Reading antibody substitutions against bacteriophage lambda NinG

The target is the NinG protein of bacteriophage lambda: MMAKPARRRCKNDECREWFHPAFANQWWCSPECGTKIALERRSKEREKAEKAAEKKRRREEQKQKDKLKIRKLALKAPQLLD

The starting antibody Fv, its heavy and light chains each numbered sequentially, is: VH: QVQLQESGPGLVKPSETLSLTCTVSGGSISSGNYYWGWIRQPPGKGLEWIGSISSSGNTDYNPSLKSRVTISVDTSKNQFSLKMNSMTAADTAVYYCARADLIEVGPGVYVGSDDFEYWGQGTLVTVSS VL: QSALTQPPSVSGAPGQRVAISCTGSSASIRSFRLVHWYQQLPRTAPKLLIYGTNLRASGVPDRFSGSQSGTSASLVITGLQPEDEADYFCQSYDFKAGLLVFGTGTKVTVL

Structure prediction before any mutation:
Amino acid sequence: MMAKPARRRCKNDECREWFHPAFANQWWCSPECGTKIALERRSKEREKAEKAAEKKRRREEQKQKDKLKIRKLALKAPQLLD
Amino acid sequence: QVQLQESGPGLVKPSETLSLTCTVSGGSISSGNYYWGWIRQPPGKGLEWIGSISSSGNTDYNPSLKSRVTISVDTSKNQFSLKMNSMTAADTAVYYCARADLIEVGPGVYVGSDDFEYWGQGTLVTVSS
Amino acid sequence: QSALTQPPSVSGAPGQRVAISCTGSSASIRSFRLVHWYQQLPRTAPKLLIYGTNLRASGVPDRFSGSQSGTSASLVITGLQPEDEADYFCQSYDFKAGLLVFGTGTKVTVL
Repeated sequence: MMAKPARRRCKNDECREWFHPAFANQWWCSPECGTKIALERRSKEREKAEKAAEKKRRREEQKQKDKLKIRKLALKAPQLLD
Repeated sequence: QVQLQESGPGLVKPSETLSLTCTVSGGSISSGNYYWGWIRQPPGKGLEWIGSISSSGNTDYNPSLKSRVTISVDTSKNQFSLKMNSMTAADTAVYYCARADLIEVGPGVYVGSDDFEYWGQGTLVTVSS
Repeated sequence: QSALTQPPSVSGAPGQRVAISCTGSSASIRSFRLVHWYQQLPRTAPKLLIYGTNLRASGVPDRFSGSQSGTSASLVITGLQPEDEADYFCQSYDFKAGLLVFGTGTKVTVL
């Protein structure tokens, strides 16, 4: 026999109703609120991925600029490369 | 990126059956948890949901159309299809296929969120005698 | 009975704010229903703009926002741009009818 979980507030910010969970990791009071919370989580995960991809692109652009700068220096002073 | 493309006849005679296919590329119908929909739009008018099918074959139909609509999946061709019987002039519309996610809201509990993020370009179907 | 009513048109000058309402006709669309919004440019497929009432789809600028109160939802466009001239549709689910419902549509005109 498992202990009944205590009341908690629905984690949907537009709801926040008190409810009795049916299982320990239930944080929503209704399927609609559960859907909203899941969509918010997916949205945050997508934003994090977009920011990481943009950071990676900026790093690759800087690497290409640095590579070009080294080529220009090599062309101007070739004896420094020997 | 997933792409959807409608195909089928652009002209259908009254009382005959419309048959449309949506071909999915850049992703697999059988992978993931998705809801595949058919939506139509009469020229110059609004959008009407026809029905949807999940990757596992569960169907949901617009009650006003369900007596004459069948949606099916063919995973081997990476396609899903619409058949609509007894076509009339009122069925003249652009027909779109689209994809939405099934969202896990609890352990093993999935619901359709019905946010259709990917759409085909649409195909005009004219019903004319 | 597709029970999501929108104004037929709204207009604004570039840089201004417009708001589009989406109103359910009955208790069959509950105050906690999620509303999605689509933008449709001429001769193109609808594009998901806002989902889950207030979440922006990928690539959608933050000048687009959504909210919901009761059986009514709202799409707001701030800093209106000429490319925002389009048709806009809301969408929700009617639990009693078992019906996915699109709104009547709103044409946004940029003056």

Every structure and binding outcome here is a computational prediction, not a measurement.

Do leucine in place of heavy Asp101 and methionine, tyrosine and valine in place of light Leu34, Asn54 and Leu55 make a weaker binder? The aspartate forms salt bridges with target Arg42 and Arg46, and the asparagine hydrogen-bonds to target Glu14 and Lys36. Light Leu34 rests on target Thr35 and Lys36, and light Leu55 on target Leu39, Glu40 and Ser43.

Result: Yes, predicted binding is weaker, with no reliable placement on the target. Losing charge pairs and hydrogen bonds together is a plausible cause.

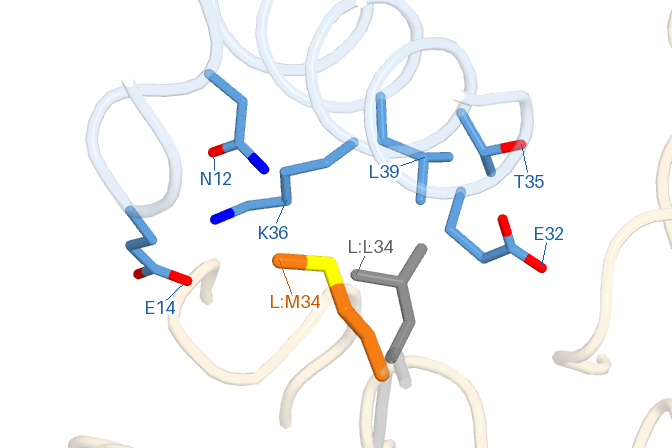
Methionine in place of light Leu34, overlaid on the earlier pose near target Thr35 and Lys36, with old side chains gray, new ones orange and target residues blue. These views use one predicted model apiece and draw its polar contacts as dashes; the discussion ignores those that don't recur across predictions.

Do valine in place of heavy Ser113, which lies against target Leu39, and threonine in place of light Asn54 leave binding intact?

Result: No, they impair predicted binding, and the pose is uncertain. Threonine may be too short to reach the asparagine's partners, though the valine could also contribute.

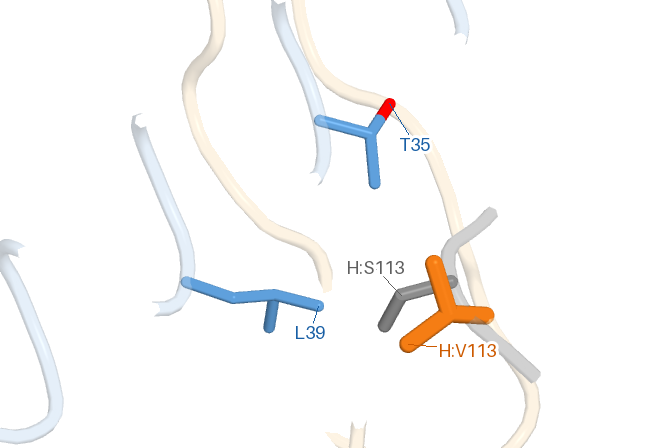
Valine in place of heavy Ser113, near target Thr35 and Leu39.

With valine, isoleucine and glutamate in place of heavy Ile103, Val105 and Val111, and isoleucine in place of light Leu34, would binding suffer? Heavy Ile103 covers target Ala38, Leu39 and Arg42. Heavy Val105 meets target Trp28, Gly34 and Thr35, with a backbone hydrogen bond to the tryptophan. Heavy Val111 also touches that threonine.

Result: No, it is expected to hold steady. Heavy Val103 settles on target Thr35 and Ala38, and heavy Ile105 and Glu111 reach target Pro31, while light Ser58 loses its bond to target Glu50. Gains and losses may cancel, and the start remains the running best.

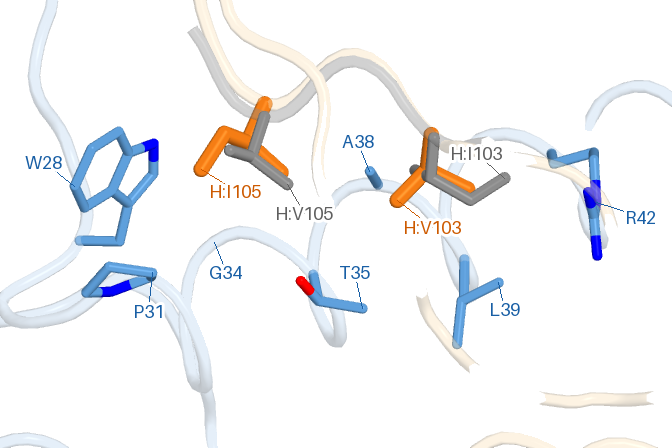
Isoleucine in place of heavy Val105 and valine in place of heavy Ile103, near target Trp28, Thr35 and Ala38.

Is affinity gained with arginine in place of heavy Glu104 and phenylalanine, glutamate and valine in place of light Gly52, Asn54 and Leu55? Heavy Glu104 grazes target Ala38 and Arg41, and light Gly52 grazes target Lys36 and Leu39.

Result: No, predicted affinity falls, and no dependable pose emerges. Crowding at the glycine site or repulsion between light Glu54 and target Glu14 could be responsible.

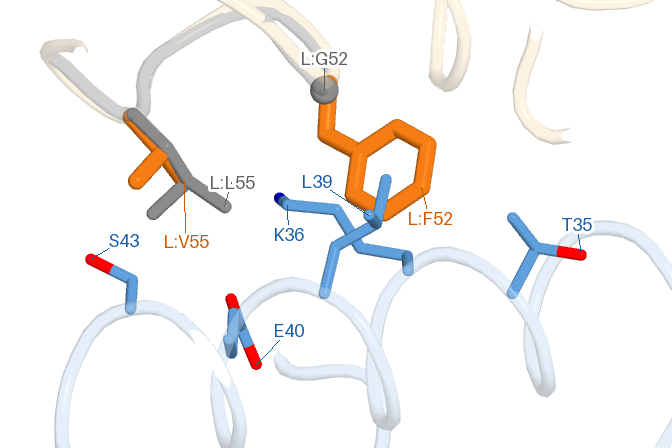
Valine and phenylalanine in place of light Leu55 and Gly52, overlaid on the earlier pose near target Lys36 and Leu39.

Does asparagine in place of light Thr53, which has no lasting target contact, make a weaker binder?

Result: No, a stronger one in the prediction, and it becomes the running best. The asparagine touches and hydrogen-bonds to target Glu14, probably because its amide reaches farther than threonine's hydroxyl.

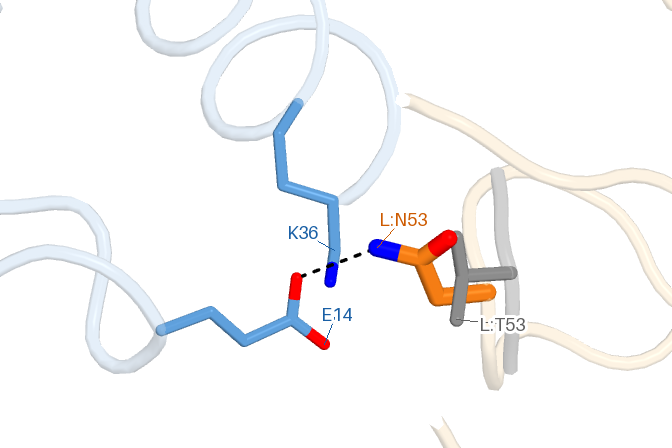
Asparagine in place of light Thr53, near target Glu14 and Lys36.

Do threonine in place of heavy Val105, beside target Trp28, and tryptophan in place of light Asn54, now bonded only to target Lys36, leave binding intact?

Result: No, modelled binding is far worse, without a trustworthy pose. The bulky ring may not fit the asparagine's polar site, but the two effects cannot be separated.

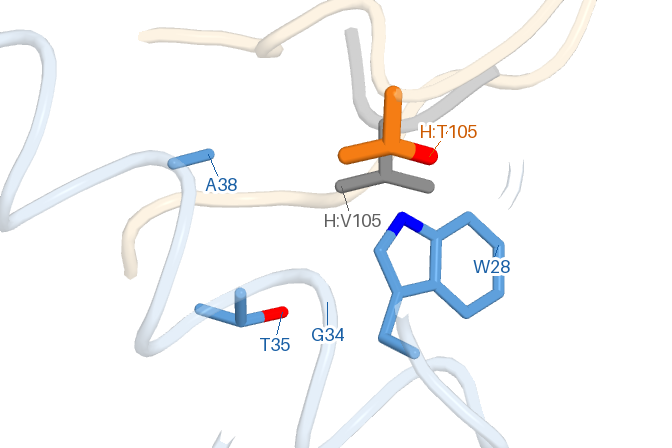
Threonine in place of heavy Val105, near target Trp28, Gly34 and Thr35.

With only histidine in place of light Asn54, the partner of target Lys36, would binding suffer?

Result: Yes, it is predicted to suffer, and the pose is again uncertain. This mutant isolates the position, suggesting that the amide's particular size and bonding geometry matter.

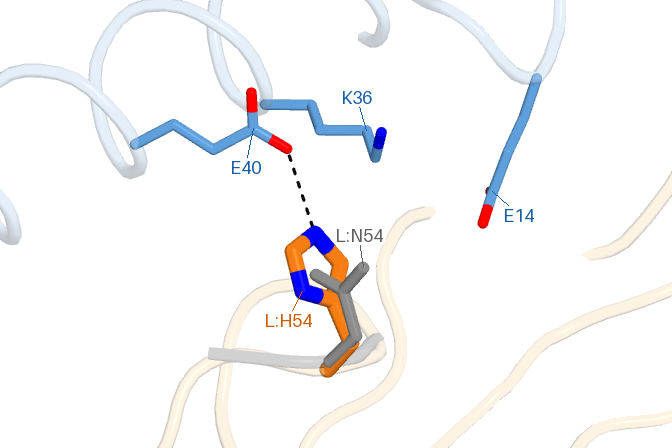
Histidine in place of light Asn54, near target Glu14, Lys36 and Glu40.

Is affinity gained with leucine, threonine, serine and phenylalanine in place of light Phe32, Asn53, Asn54 and Leu55? Light Phe32 lies against target Glu14 and Cys15, while the other three hold target Glu14, Lys36 and the patch around Leu39.

Result: No, computed affinity drops, with no convincing placement. Removing both asparagines probably costs their hydrogen bonds.

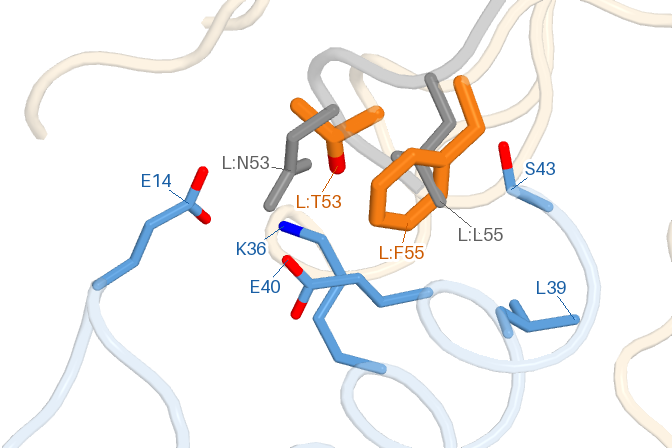
Phenylalanine and threonine in place of light Leu55 and Asn53, near target Glu14 and Leu39.

Do phenylalanine and glutamate in place of heavy Val111 and Asp115, with phenylalanine and serine in place of light Arg33 and Gly52, make a weaker binder? The valine skims target Pro31 and Thr35, and the aspartate pairs with target Arg42. Light Arg33 touches target Glu32, and the glycine's backbone bonds to target Lys36.

Result: Yes, a far weaker one by prediction. Every replacement but the arginine's adds bulk, so crowding is possible, but no reliable pose is available to identify the cause.

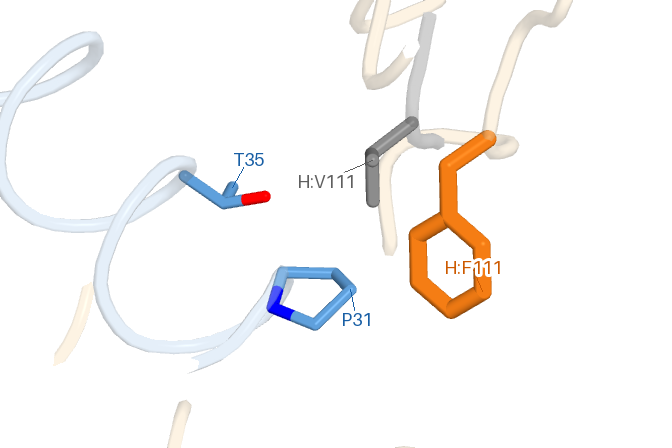
Phenylalanine in place of heavy Val111, overlaid on the earlier pose near target Pro31 and Thr35.

Does glutamine in place of light Phe32, which leans on target Glu14 and Cys15, leave binding intact?

Result: Yes, predicted binding is essentially untouched, and the running best stands. Glutamine only brushes target Cys15, Cys33 and their neighbors, so the phenylalanine's packing seems to contribute little.

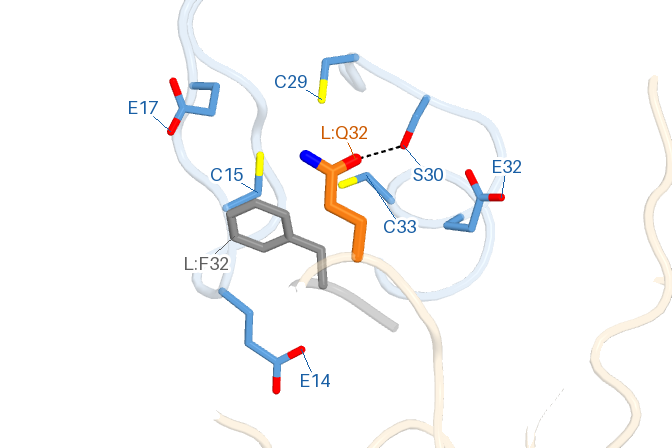
Glutamine in place of light Phe32, near target Cys15, Glu32 and Cys33.

With serine in place of heavy Val105 and tryptophan in place of light Phe32, would binding suffer? These positions touch the patches around target Trp28 and Cys15, respectively.

Result: No, it holds steady in the model, and neither is kept. The serine scarcely reaches target Trp28 and Gly34, and the new tryptophan finds no stable partner. The contacts do not explain this tolerance.

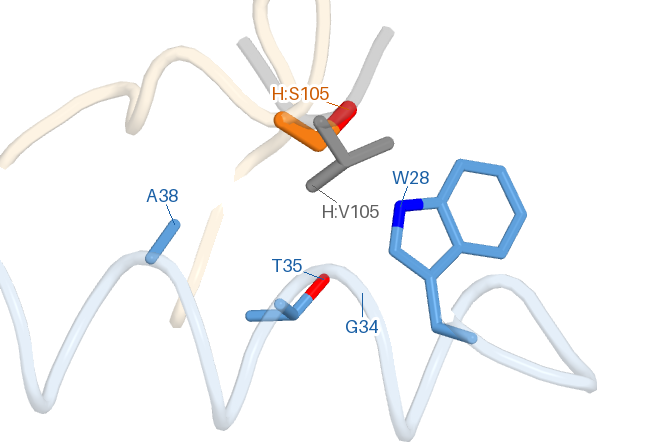
Serine in place of heavy Val105, near target Trp28 and Gly34.

Is affinity gained with isoleucine in place of heavy Val105, against target Trp28, Gly34 and Thr35, and tyrosine in place of light Phe95, which grazes target Glu32?

Result: Yes, predicted affinity improves, and both enter the running best. Isoleucine keeps valine's contacts and adds target Pro31, light Leu34 gains target Glu32, and the tyrosine makes no persistent contact. Fuller nonpolar packing may help, although this isoleucine also appeared in an earlier neutral mutant.

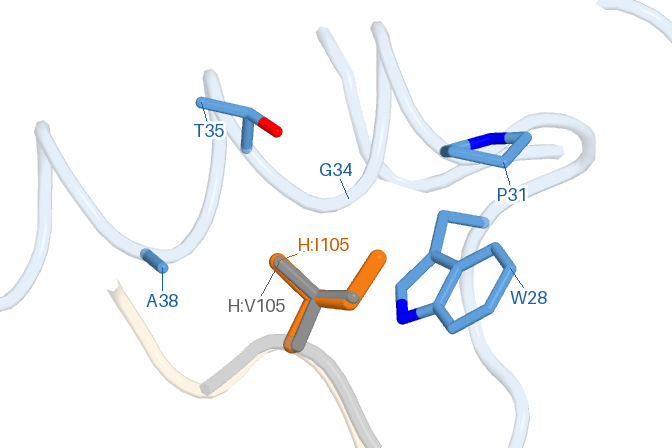
Isoleucine in place of heavy Val105, near target Trp28 and Pro31.

Do glutamate, valine, isoleucine and glycine in place of heavy Asp101, Ile103, Val109 and Asp114 make a weaker binder? Heavy Asp101 now pairs only with target Arg42, heavy Ile103 covers target Ala38 and Leu39, and the other two have no regular partner.

Result: No, a stronger one as modelled, and all four are carried forward. Heavy Glu101 bridges both target Arg42 and Arg46, so its extra length may contribute. Heavy Val103 meets target Thr35 and Ala38, heavy Ile109 skims target Phe23, and light Tyr95 gains target Pro31. Light Asp94, however, comes near the like-charged target Glu32.

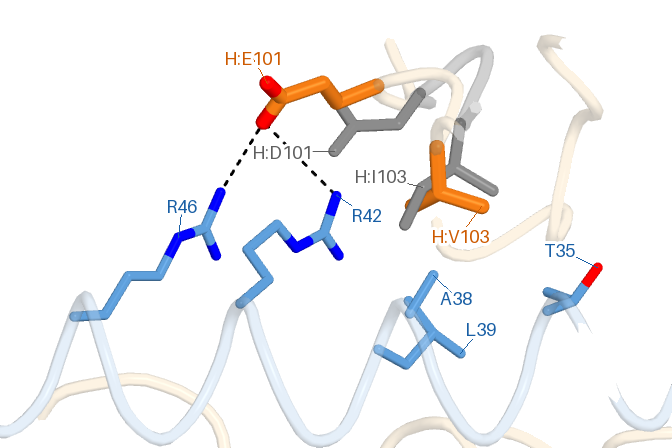
Valine and glutamate in place of heavy Ile103 and Asp101, near target Ala38, Arg42 and Arg46.

Do tryptophan and glutamine in place of light Tyr51 and Leu55, both resting on target Leu39, leave binding intact?

Result: No, they impair predicted binding. Both reach target Ser43, the glutamine by a hydrogen bond, and light Gln68 bonds to target Glu14. But light Gly52 and Asn54 lose their bonds to target Lys36, which, with the leucine's lost packing, probably outweighs those gains.

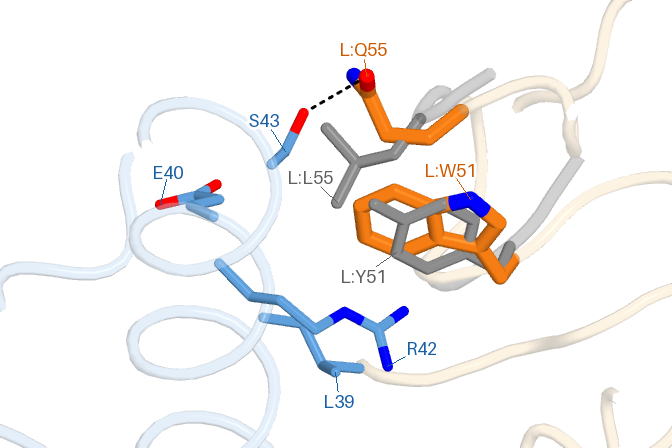
Tryptophan and glutamine in place of light Tyr51 and Leu55, near target Leu39 and Ser43.

With lysine in place of light Tyr51, on target Leu39, and tryptophan in place of light Tyr95, on target Pro31, would binding suffer?

Result: Yes, it is expected to suffer. The tryptophan keeps the proline contact and adds a backbone bond to target Glu32. However, the lysine sits near target Arg46, and heavy Asp115 loses target Arg42, suggesting that positive charge is unwelcome here.

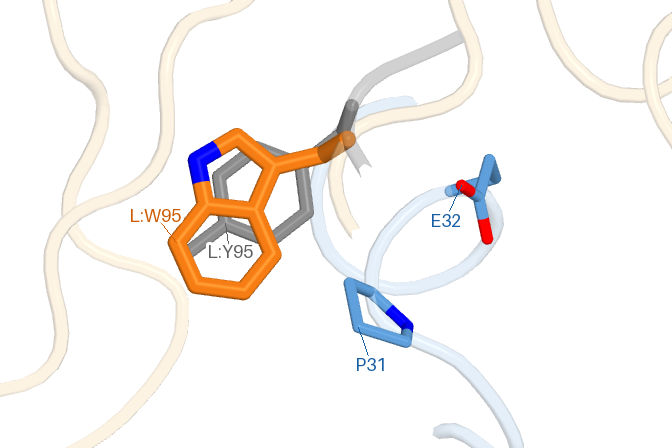
Tryptophan in place of light Tyr95, near target Pro31 and Glu32.

Is affinity gained with proline in place of heavy Gly112 and tyrosine in place of light Phe32, neither of which currently has a firm target contact?

Result: Yes, computed affinity improves, making this the running best. The tyrosine hydrogen-bonds to target Asn12 and Glu14 and lies against target Glu32 and Cys33. Its hydroxyl may anchor the ring, while the proline, just grazing target Thr35, may stiffen its loop.

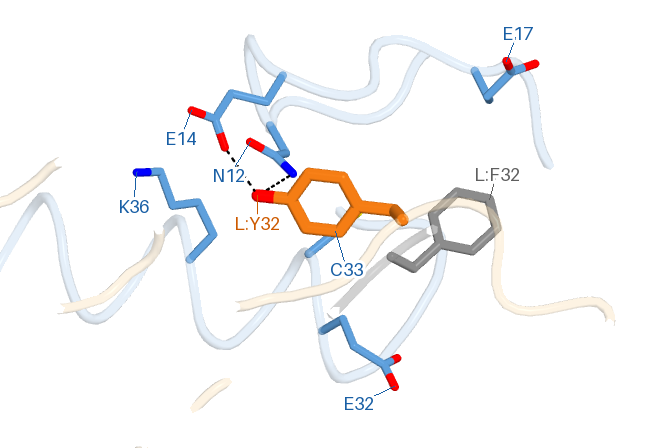
Tyrosine in place of light Phe32, near target Asn12, Glu14 and Cys33.

Do serine and valine in place of heavy Ile105 and Gly106, with lysine and threonine in place of light Tyr32 and Tyr51, make a weaker binder? The heavy pair lies by target Trp28, light Tyr32 bonds to target Asn12 and Glu14, and light Tyr51 covers target Leu39.

Result: Yes, predicted binding is weaker. The serine keeps the backbone bond to target Trp28, the valine meets target Phe23, and the lysine pairs with target Glu17. These probably cannot repay the lost hydrogen bonds and the reduced packing on target Trp28 and Leu39.

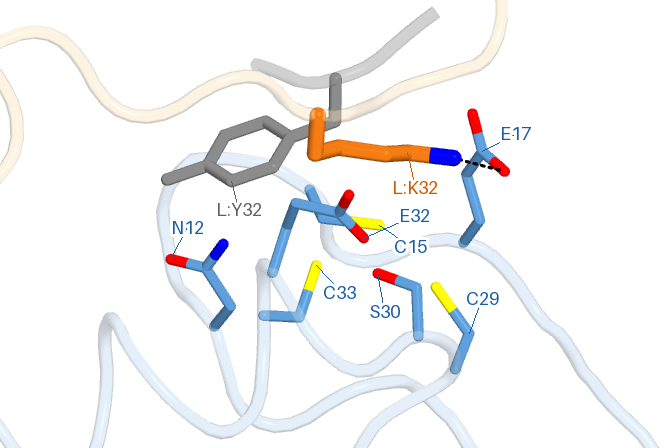
Lysine in place of light Tyr32, near target Cys15, Glu17 and Cys33.

Does arginine in place of light Ala97, which makes no sustained target contact, leave binding intact?

Result: Yes, modelled binding is essentially unchanged, probably because the arginine also finds no partner. It is not kept.

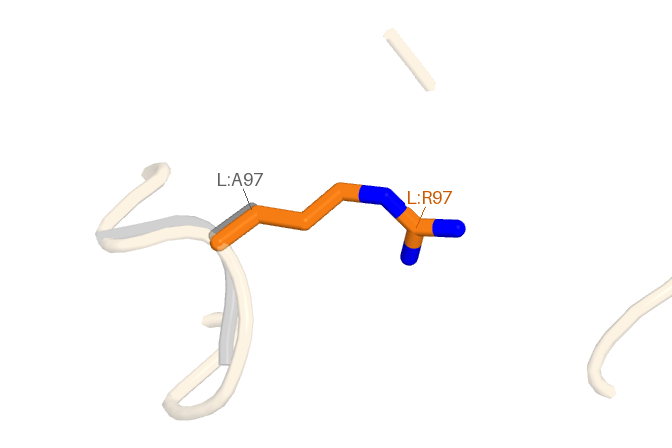
Arginine in place of light Ala97, with no target residue close enough to be drawn.

The best design carries heavy Glu101, Val103, Ile105, Ile109, Pro112 and Gly114, and light Tyr32, Asn53 and Tyr95. It is predicted to bind far better than the start, with a moderately confident interface: VH: QVQLQESGPGLVKPSETLSLTCTVSGGSISSGNYYWGWIRQPPGKGLEWIGSISSSGNTDYNPSLKSRVTISVDTSKNQFSLKMNSMTAADTAVYYCARAELVEIGPGIYVPSGDFEYWGQGTLVTVSS VL: QSALTQPPSVSGAPGQRVAISCTGSSASIRSYRLVHWYQQLPRTAPKLLIYGNNLRASGVPDRFSGSQSGTSASLVITGLQPEDEADYFCQSYDYKAGLLVFGTGTKVTVL

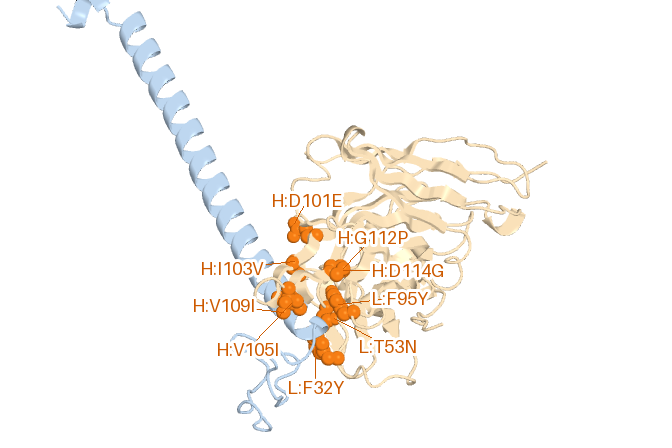
The final complex, target pale blue and binder pale orange, with side chains that differ from the start as orange spheres.

The predictions favor acidic side chains at heavy 101, 115 and 117, facing target Arg42 and Arg46. They favor nonpolar residues at heavy 103, 105, 107 and 109 against target Ala38, Trp28, Pro31 and Phe23, though position 105 has tolerated serine. Light Tyr51 and Leu55 cover target Leu39, while light Leu34 and Tyr95 meet target Thr35.

They also favor neutral hydrogen-bonding partners: light Tyr32 for target Asn12 and Glu14, light Asn53 for that same glutamate, and light Gly52 and Asn54 for target Lys36. Above all, they argue against replacing light Asn54, since every mutant that does so fares worse. On weaker evidence from combined substitutions, they discourage enlarging light Gly52, replacing light Tyr51 or Leu55, and bringing positive charge near the target's arginines.